Client: The target is the probable acetolactate synthase small subunit from Methanothermobacter thermautotrophicus. Its sequence is: MIEMEPDTHIISALVEHKPGVLQRVAGLFTRRGFNIENITVGESETPGIARMTIIARGDDRVLEQITKQLNKLIDVIKVRDLEPAATVKRELCMVKVHAPSESERSEIIQYTNIFRGRIVDVSPDALTVEVTGDSEKIDAFLELLRNFGIKELARTGPTAMSRGSRTM

The starting design is a 66-residue minibinder: SSFTVAIQTKDAEEARAKIAEALKNGAKHLSISGVSKKFDGDTDKNGKYLDKVLKAWEEWWAEVNQ

Folding the sequences together gives this model.
Amino acid sequence: MIEMEPDTHIISALVEHKPGVLQRVAGLFTRRGFNIENITVGESETPGIARMTIIARGDDRVLEQITKQLNKLIDVIKVRDLEPAATVKRELCMVKVHAPSESERSEIIQYTNIFRGRIVDVSPDALTVEVTGDSEKIDAFLELLRNFGIKELARTGPTAMSRGSRTM
Amino acid sequence: SSFTVAIQTKDAEEARAKIAEALKNGAKHLSISGVSKKFDGDTDKNGKYLDKVLKAWEEWWAEVNQ
């Protein structure tokens, strides 16, 4: 067996979206000491069912433990480890940037265009910019903007699903 | 349309306040990111934080989407 040691795992879970379910999932993380980088939760295509995207760090043993423990929860319907190469992972970021001068505004607009983002709000001393993509792209964009002064930042964190017609 | 609450703070009470406001305004999606980095890899603090934030989301979600 070839040892695989990926730094992160993308885990997708469908759970009943009712009181106590997410708390029981969170209690699992506390009791087992799982190293969680990101959690995204939202409505699934089925009313009353939520989709969670969990980014966890660890080796394959940790992944097996996370998957096994999630499947023991009565309100967890499905759990899948998504193979990165066969997964679409996207994140949305909105950032409010200090931009008091025309030259600063022009530069921010140029960076926004290069990253295929959008200006979503303009004020006398600030621009609010939206960008989507993988986390690496968003990180690179934010690094370019850091010297202007980031006034406010909102990132969704990644959500993910398998490529192709396959469903969970 | 979908609205996302993005949590960037390691202060769980600040996160709870942000969740309450966003859900009142129609948020449908929660995102908590950078948790490992926020707590320097301390899995106990990581888990306790997530427990509080996810509980807050679930409580408010049930209240506004009944």

What does the site look like?

Consultant: It spans a target helix and its flanking loops, roughly H17 to F34, a stretch of strand from N35 to E43, and a nearby segment from L153 to G157. All the structures are computed, so read every effect on binding as a prediction rather than a measurement. Each trial is compared with the parent sequence, meaning the best design up to that point.

Client: The first trial makes G41D in a binder loop. What happens?

Consultant: The mutation is predicted to be deleterious. It replaces flexible glycine with a negatively charged residue that allows fewer backbone shapes. Neither the start nor this variant can be placed reliably on the target, so contacts cannot explain the difference. G41 stays.

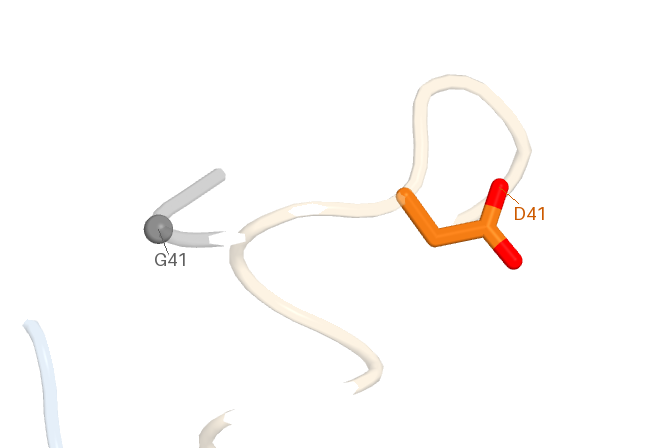
G41D is shown with the old binder overlaid on the new pose and no target residue near enough to draw; in close-ups, old side chains are gray, new ones orange and target residues blue. Here and below, any dashes link polar atoms that lie close in one sampled model; only those that persist from model to model count as bonds in the text.

Client: What about S33N in the binder's second strand, with E58D in its third helix?

Consultant: Predicted affinity decreases. One mutation swaps a hydroxyl for a larger amide, and the other shortens an acidic side chain. Again there is no dependable binding geometry before or after, so the cause is unclear. Neither is kept.

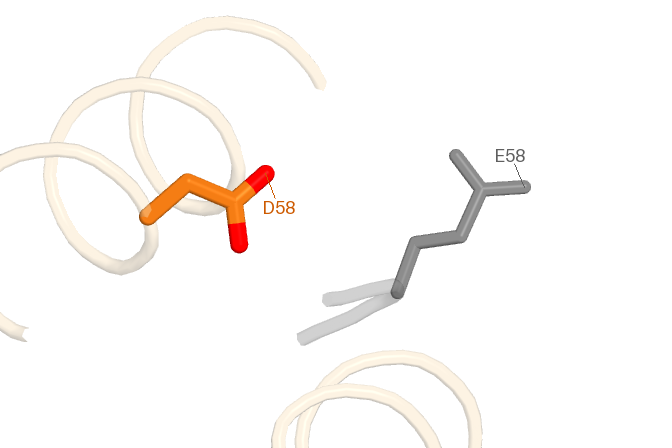
E58D is shown with the old binder overlaid on the new pose and no target residue in drawing range.

Client: How do G47S and K48Q, both in the third helix, fare?

Consultant: They are predicted to boost binding greatly, and the binder now takes a well-defined position. Its S47 grazes T30 and R31 on the target helix, while its Q48 makes no lasting contact. Replacing glycine may steady the binder helix, and removing lysine's positive charge may ease the approach to target R31, but the two contributions cannot be separated. Both enter the parent sequence.

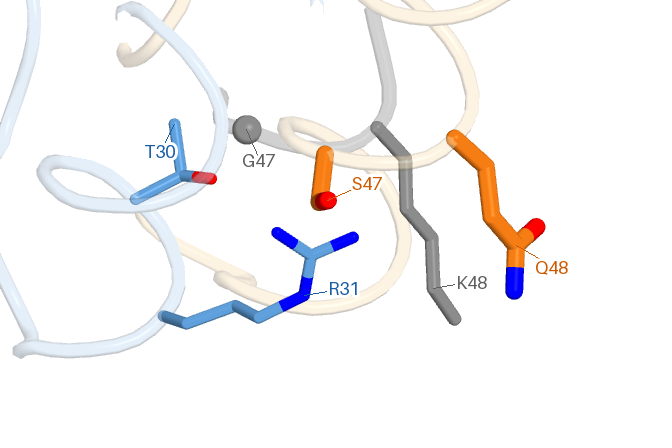
G47S and K48Q are shown with target T30 and R31.

Client: And S31K in the second strand, with S36I in the second helix?

Consultant: Predicted affinity decreases sharply. In the parent sequence, binder S31 rests against target T156 and hydrogen bonds to its backbone. Binder S36 lies against target N35 and bonds to the backbone of target I36 through both its own backbone and its hydroxyl. With the mutations, no reliable complex emerges. A long lysine or branched isoleucine may not fit where the chains run so close, and the pair is dropped.

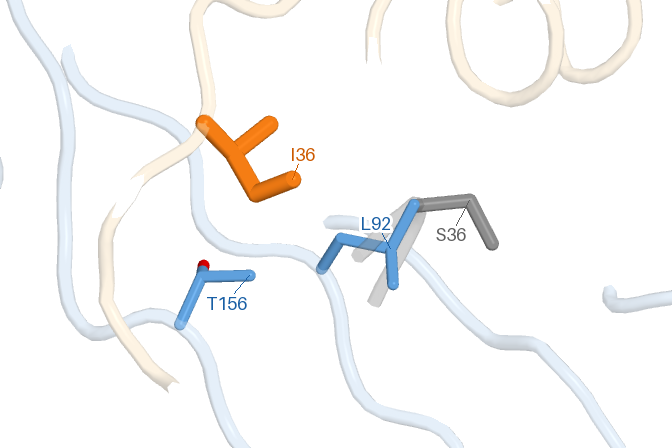
S36I is shown with target L92 and T156, the old binder overlaid on the new pose.

Client: What does D51R do in the third helix?

Consultant: It is predicted to be strongly deleterious. Binder D51 only brushes target Q23, yet arginine leaves the binder without a clear placement. Losing so light a contact hardly explains that. The added bulk or the reversed charge, facing a target helix that carries R31, may be responsible. D51 stays.

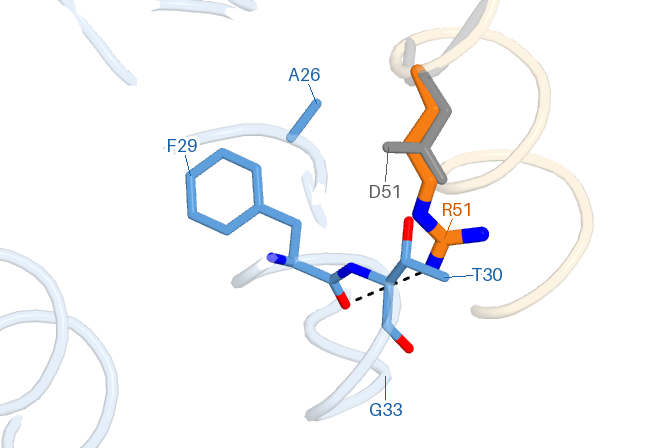
D51R is shown with target A26, F29, T30 and G33, the old binder overlaid on the new pose.

Client: Suppose I32M in the second strand is paired with E58R in the third helix.

Consultant: That variant is far inferior by the score and is set aside. Binder I32 pairs backbone to backbone with target I39. Binder E58 nestles against target K18, P19, G20 and L22, hydrogen bonding to the backbone of G20, V21 and L22 and to Q23. This resembles a carboxylate capping the exposed amide groups at the start of a helix, which arginine cannot do. The variant has no settled binding mode, though methionine may share the blame.

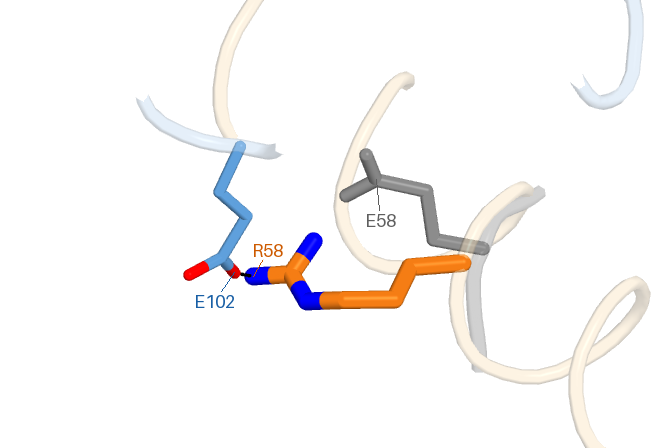
E58R is shown with target E102, the old binder overlaid on the new pose.

Client: What about I32V together with D51S?

Consultant: The pair is predicted to diminish binding. Binder V32 keeps the backbone bond to target I39, and binder S51 skims target A26 and T30 instead of Q23. Elsewhere, binder A6 meets target A154, and binder K28 forms a salt bridge with target E43. However, binder S36 loses its backbone pairing with target I36, and binder L54 leaves target L22 and Q23. Those losses seem to outweigh the gains, and the parent sequence stands.

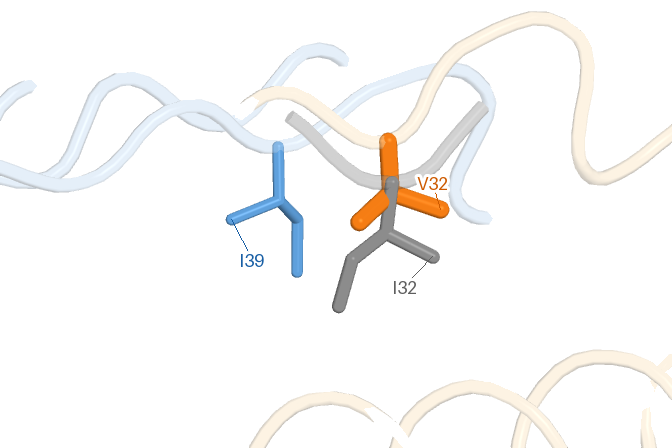
I32V is shown with target I39.

Client: How does W61Y, toward the end of the third helix, compare?

Consultant: There is a large decrease in predicted affinity. Binder W61 leans on target H17, and with tyrosine the binder's position becomes uncertain. The smaller ring may supply too little contact surface in this parent sequence, so tryptophan remains.

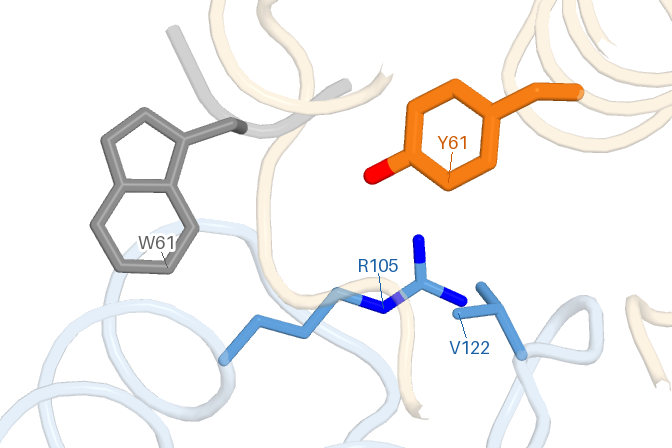
W61Y is shown with target R105 and V122, the old binder overlaid on the new pose.

Client: S33N and E58D come up again, now on the parent sequence with S47 and Q48. What is the result?

Consultant: They are predicted to be highly deleterious. Binder S33 has only glancing contact with target E37 and N38, whereas binder E58 holds the start of the target helix. The variant has no trustworthy fit and is discarded. Aspartate keeps the charge but is one carbon shorter, which suggests that reach matters, although an effect of S33N cannot be excluded.

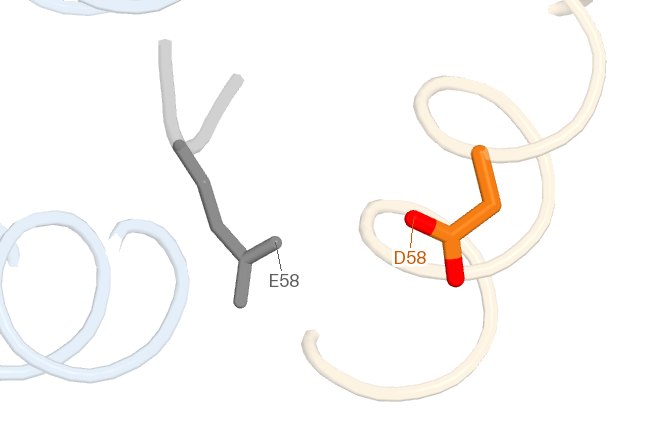
E58D is shown with the old binder overlaid on the new pose and no target residue close enough to appear.

Client: What about T4M in the binder's first strand?

Consultant: This mutation is predicted to be beneficial, and it joins the parent sequence. Both residues sit against target T156, and the longer, flexible, nonpolar methionine may cover it better. Binder E58 also loses its hydrogen bond to target Q23, so the contacts alone do not explain the gain.

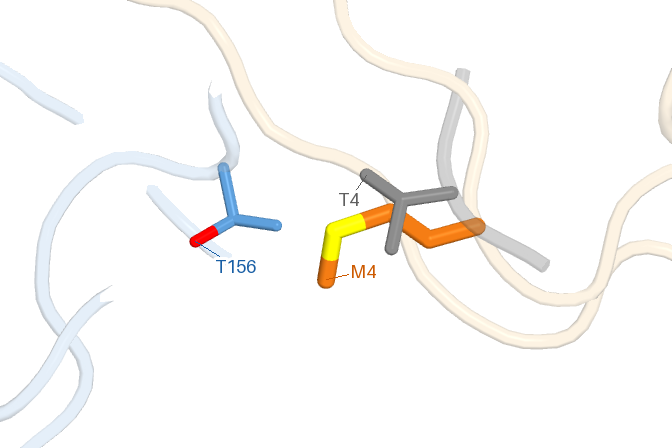
T4M is shown with target T156.

Client: How does G41D behave on this parent sequence?

Consultant: It is predicted to diminish binding severely. Binder G41 lies just within reach of target N35, and with aspartate the complex is no longer well defined. The loop may need glycine's backbone freedom or tolerate a charge poorly, and either would fit the earlier G41D trial. Glycine is retained.

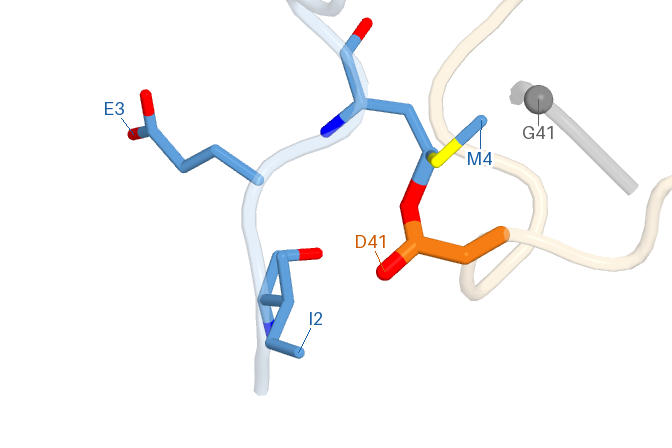
G41D is shown with target I2, E3 and M4, the old binder overlaid on the new pose.

Client: And Q8M, in the loop after the first strand?

Consultant: It is predicted to be neutral. Binder Q8 lightly touches target L153, A154 and R155, while methionine brushes only L153. Binder I32 and S36 gain hydrogen bonds to target N38 and I36 respectively, and binder W57 meets target V41, but binder V35 loses its backbone pairing and packing with target E37. These shifts may cancel out. Q8 stays.

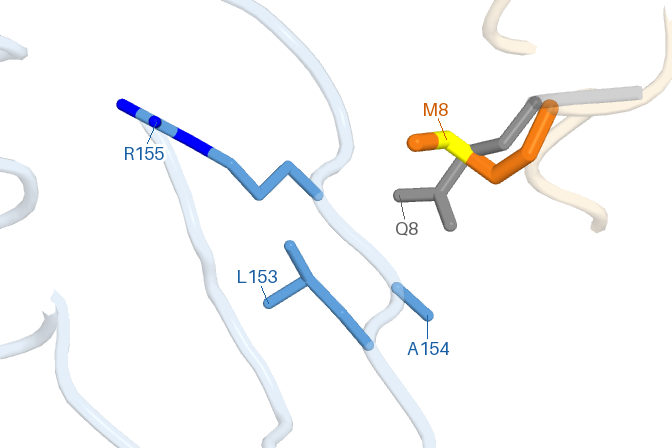
Q8M is shown with target L153, A154 and R155.

Client: What comes of S36A in the second helix with N46Q in the third?

Consultant: Predicted affinity increases, and both mutations are carried forward. Binder A36 keeps the backbone pairing with target I36 and fits against target N35, so a hydroxyl appears dispensable here. Binder N46 has no stable contact, but the longer Q46 hydrogen bonds to target N35 and the backbone of target I36. That extra reach plausibly helps, even as binder V35 loses its hold on target E37, but neither mutation is tested alone.

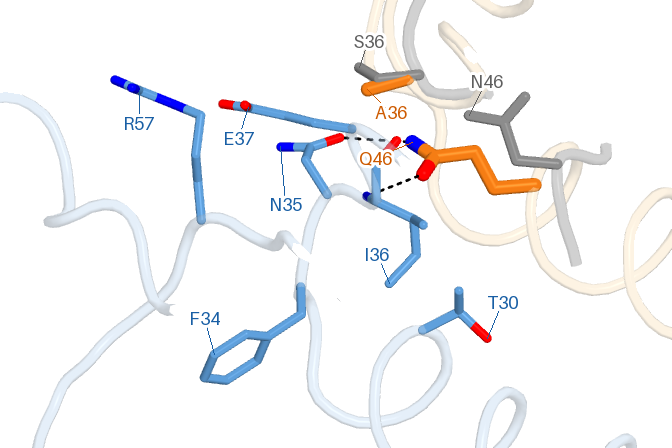
S36A and N46Q are shown with target residues including F34, N35, I36 and E37.

Client: How about S47L and D51H, a turn apart on the third helix?

Consultant: Predicted affinity is essentially unchanged. Binder position 47 trades a hydrogen bond to target T30 for packing against T30 and R31. Binder position 51 goes from resting against target Q23 to hydrogen bonding with it. Binder V35, E58 and Q66 gain hydrogen bonds to target E37, Q23 and H17 respectively, while binder H29 parts from target G42. The added bonds bring no net advantage, so the parent sequence is retained.

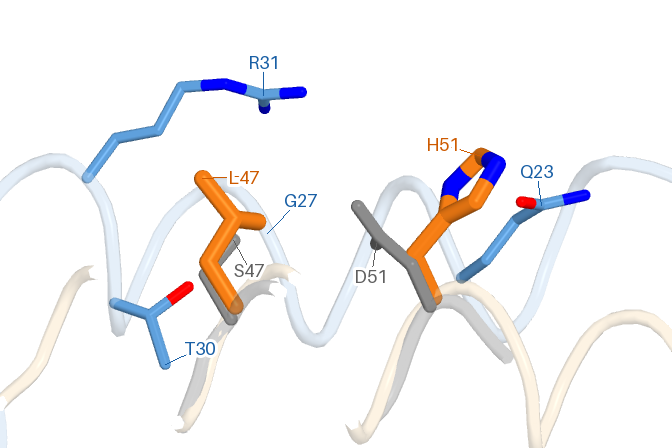
S47L and D51H are shown with target Q23, G27, T30 and R31.

Client: What does W61Y do now that M4, A36 and Q46 are present?

Consultant: Here it is predicted to be neutral. Both rings lie against target H17 and E43, and the hydrogen bond moves from H17 to E43. Binder K28 gains a salt bridge to target E43, and binder S33 and V35 bond to the backbone of target R155 and E37 respectively, while binder D51 loses its packing with target Q23. The rest of the interface may now be secure enough to tolerate the smaller ring. W61 is kept.

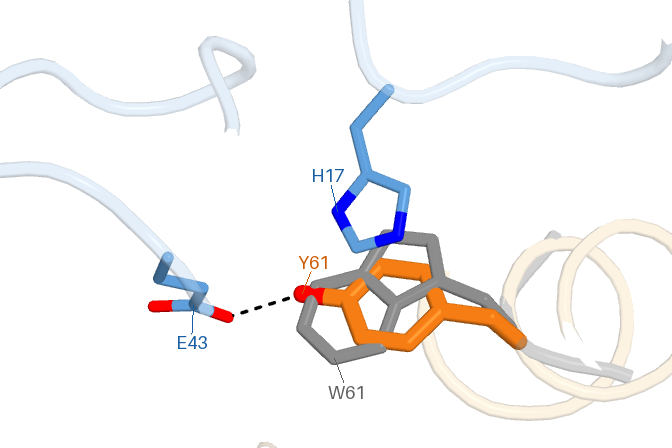
W61Y is shown with target H17 and E43.

Client: What about G41I in the loop, with T43Y early in the third helix?

Consultant: The pair is inferior by the score and is not adopted. Binder I41 presses on target N35, which glycine only grazes. Binder T43 contacts target G33, whereas Y43 spreads over G33, F34 and N35 and bonds to the G33 backbone. Binder W57 gains contact with target V41, and binder D51 loses its packing with target Q23. The broader contact does not explain the decline. Loop strain from replacing glycine is possible, as with G41D, but tyrosine may also contribute.

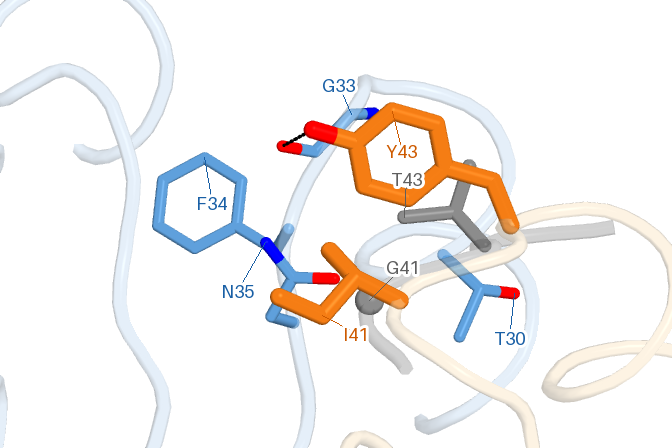
G41I and T43Y are shown with target T30, G33, F34 and N35.

Client: Which design ranks highest overall?

Consultant: The one carrying T4M, S36A, N46Q, G47S and K48Q, which is far superior to the start by the score and has a confidently predicted interface: SSFMVAIQTKDAEEARAKIAEALKNGAKHLSISGVAKKFDGDTDKQSQYLDKVLKAWEEWWAEVNQ

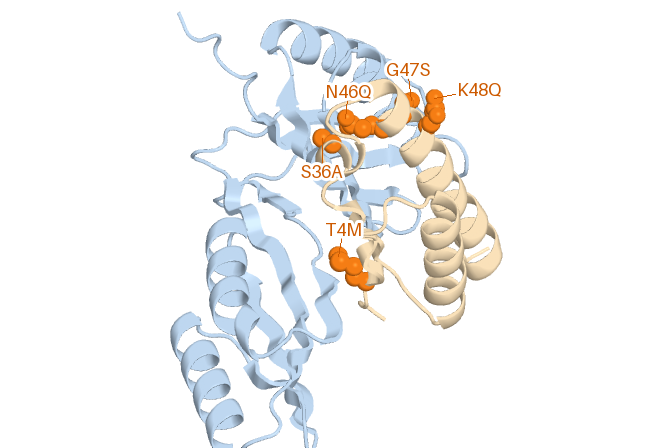
The final complex is shown with the target pale blue, the binder pale orange and side chains that differ from the start as orange spheres.

Client: So what does this target want from a binder?

Consultant: The predictions favor backbone pairing along the target strand, with binder L30, I32, G34 and A36 meeting target V41, I39, E37 and I36. They favor small residues at binder positions 31 and 36, and methionine at position 4 against target T156.

On the binder's third helix, they favor glutamate at 58 to cap the target helix, glutamine at 46 to reach target N35 and I36, and nonpolar L50 and L54 against target I36, I39 and L22. Aromatic binder residues W57 and W61 meet target H17, with tryptophan more dependable than tyrosine at 61. Serine or leucine appears to suit binder position 47, alongside Q48.

In the binder, the predictions argue against arginine at 51 and against replacing G41. With less certainty, because the mutations come in pairs, they also disfavor shortening E58, reversing its charge, replacing I32, or adding bulk at 31 and 36.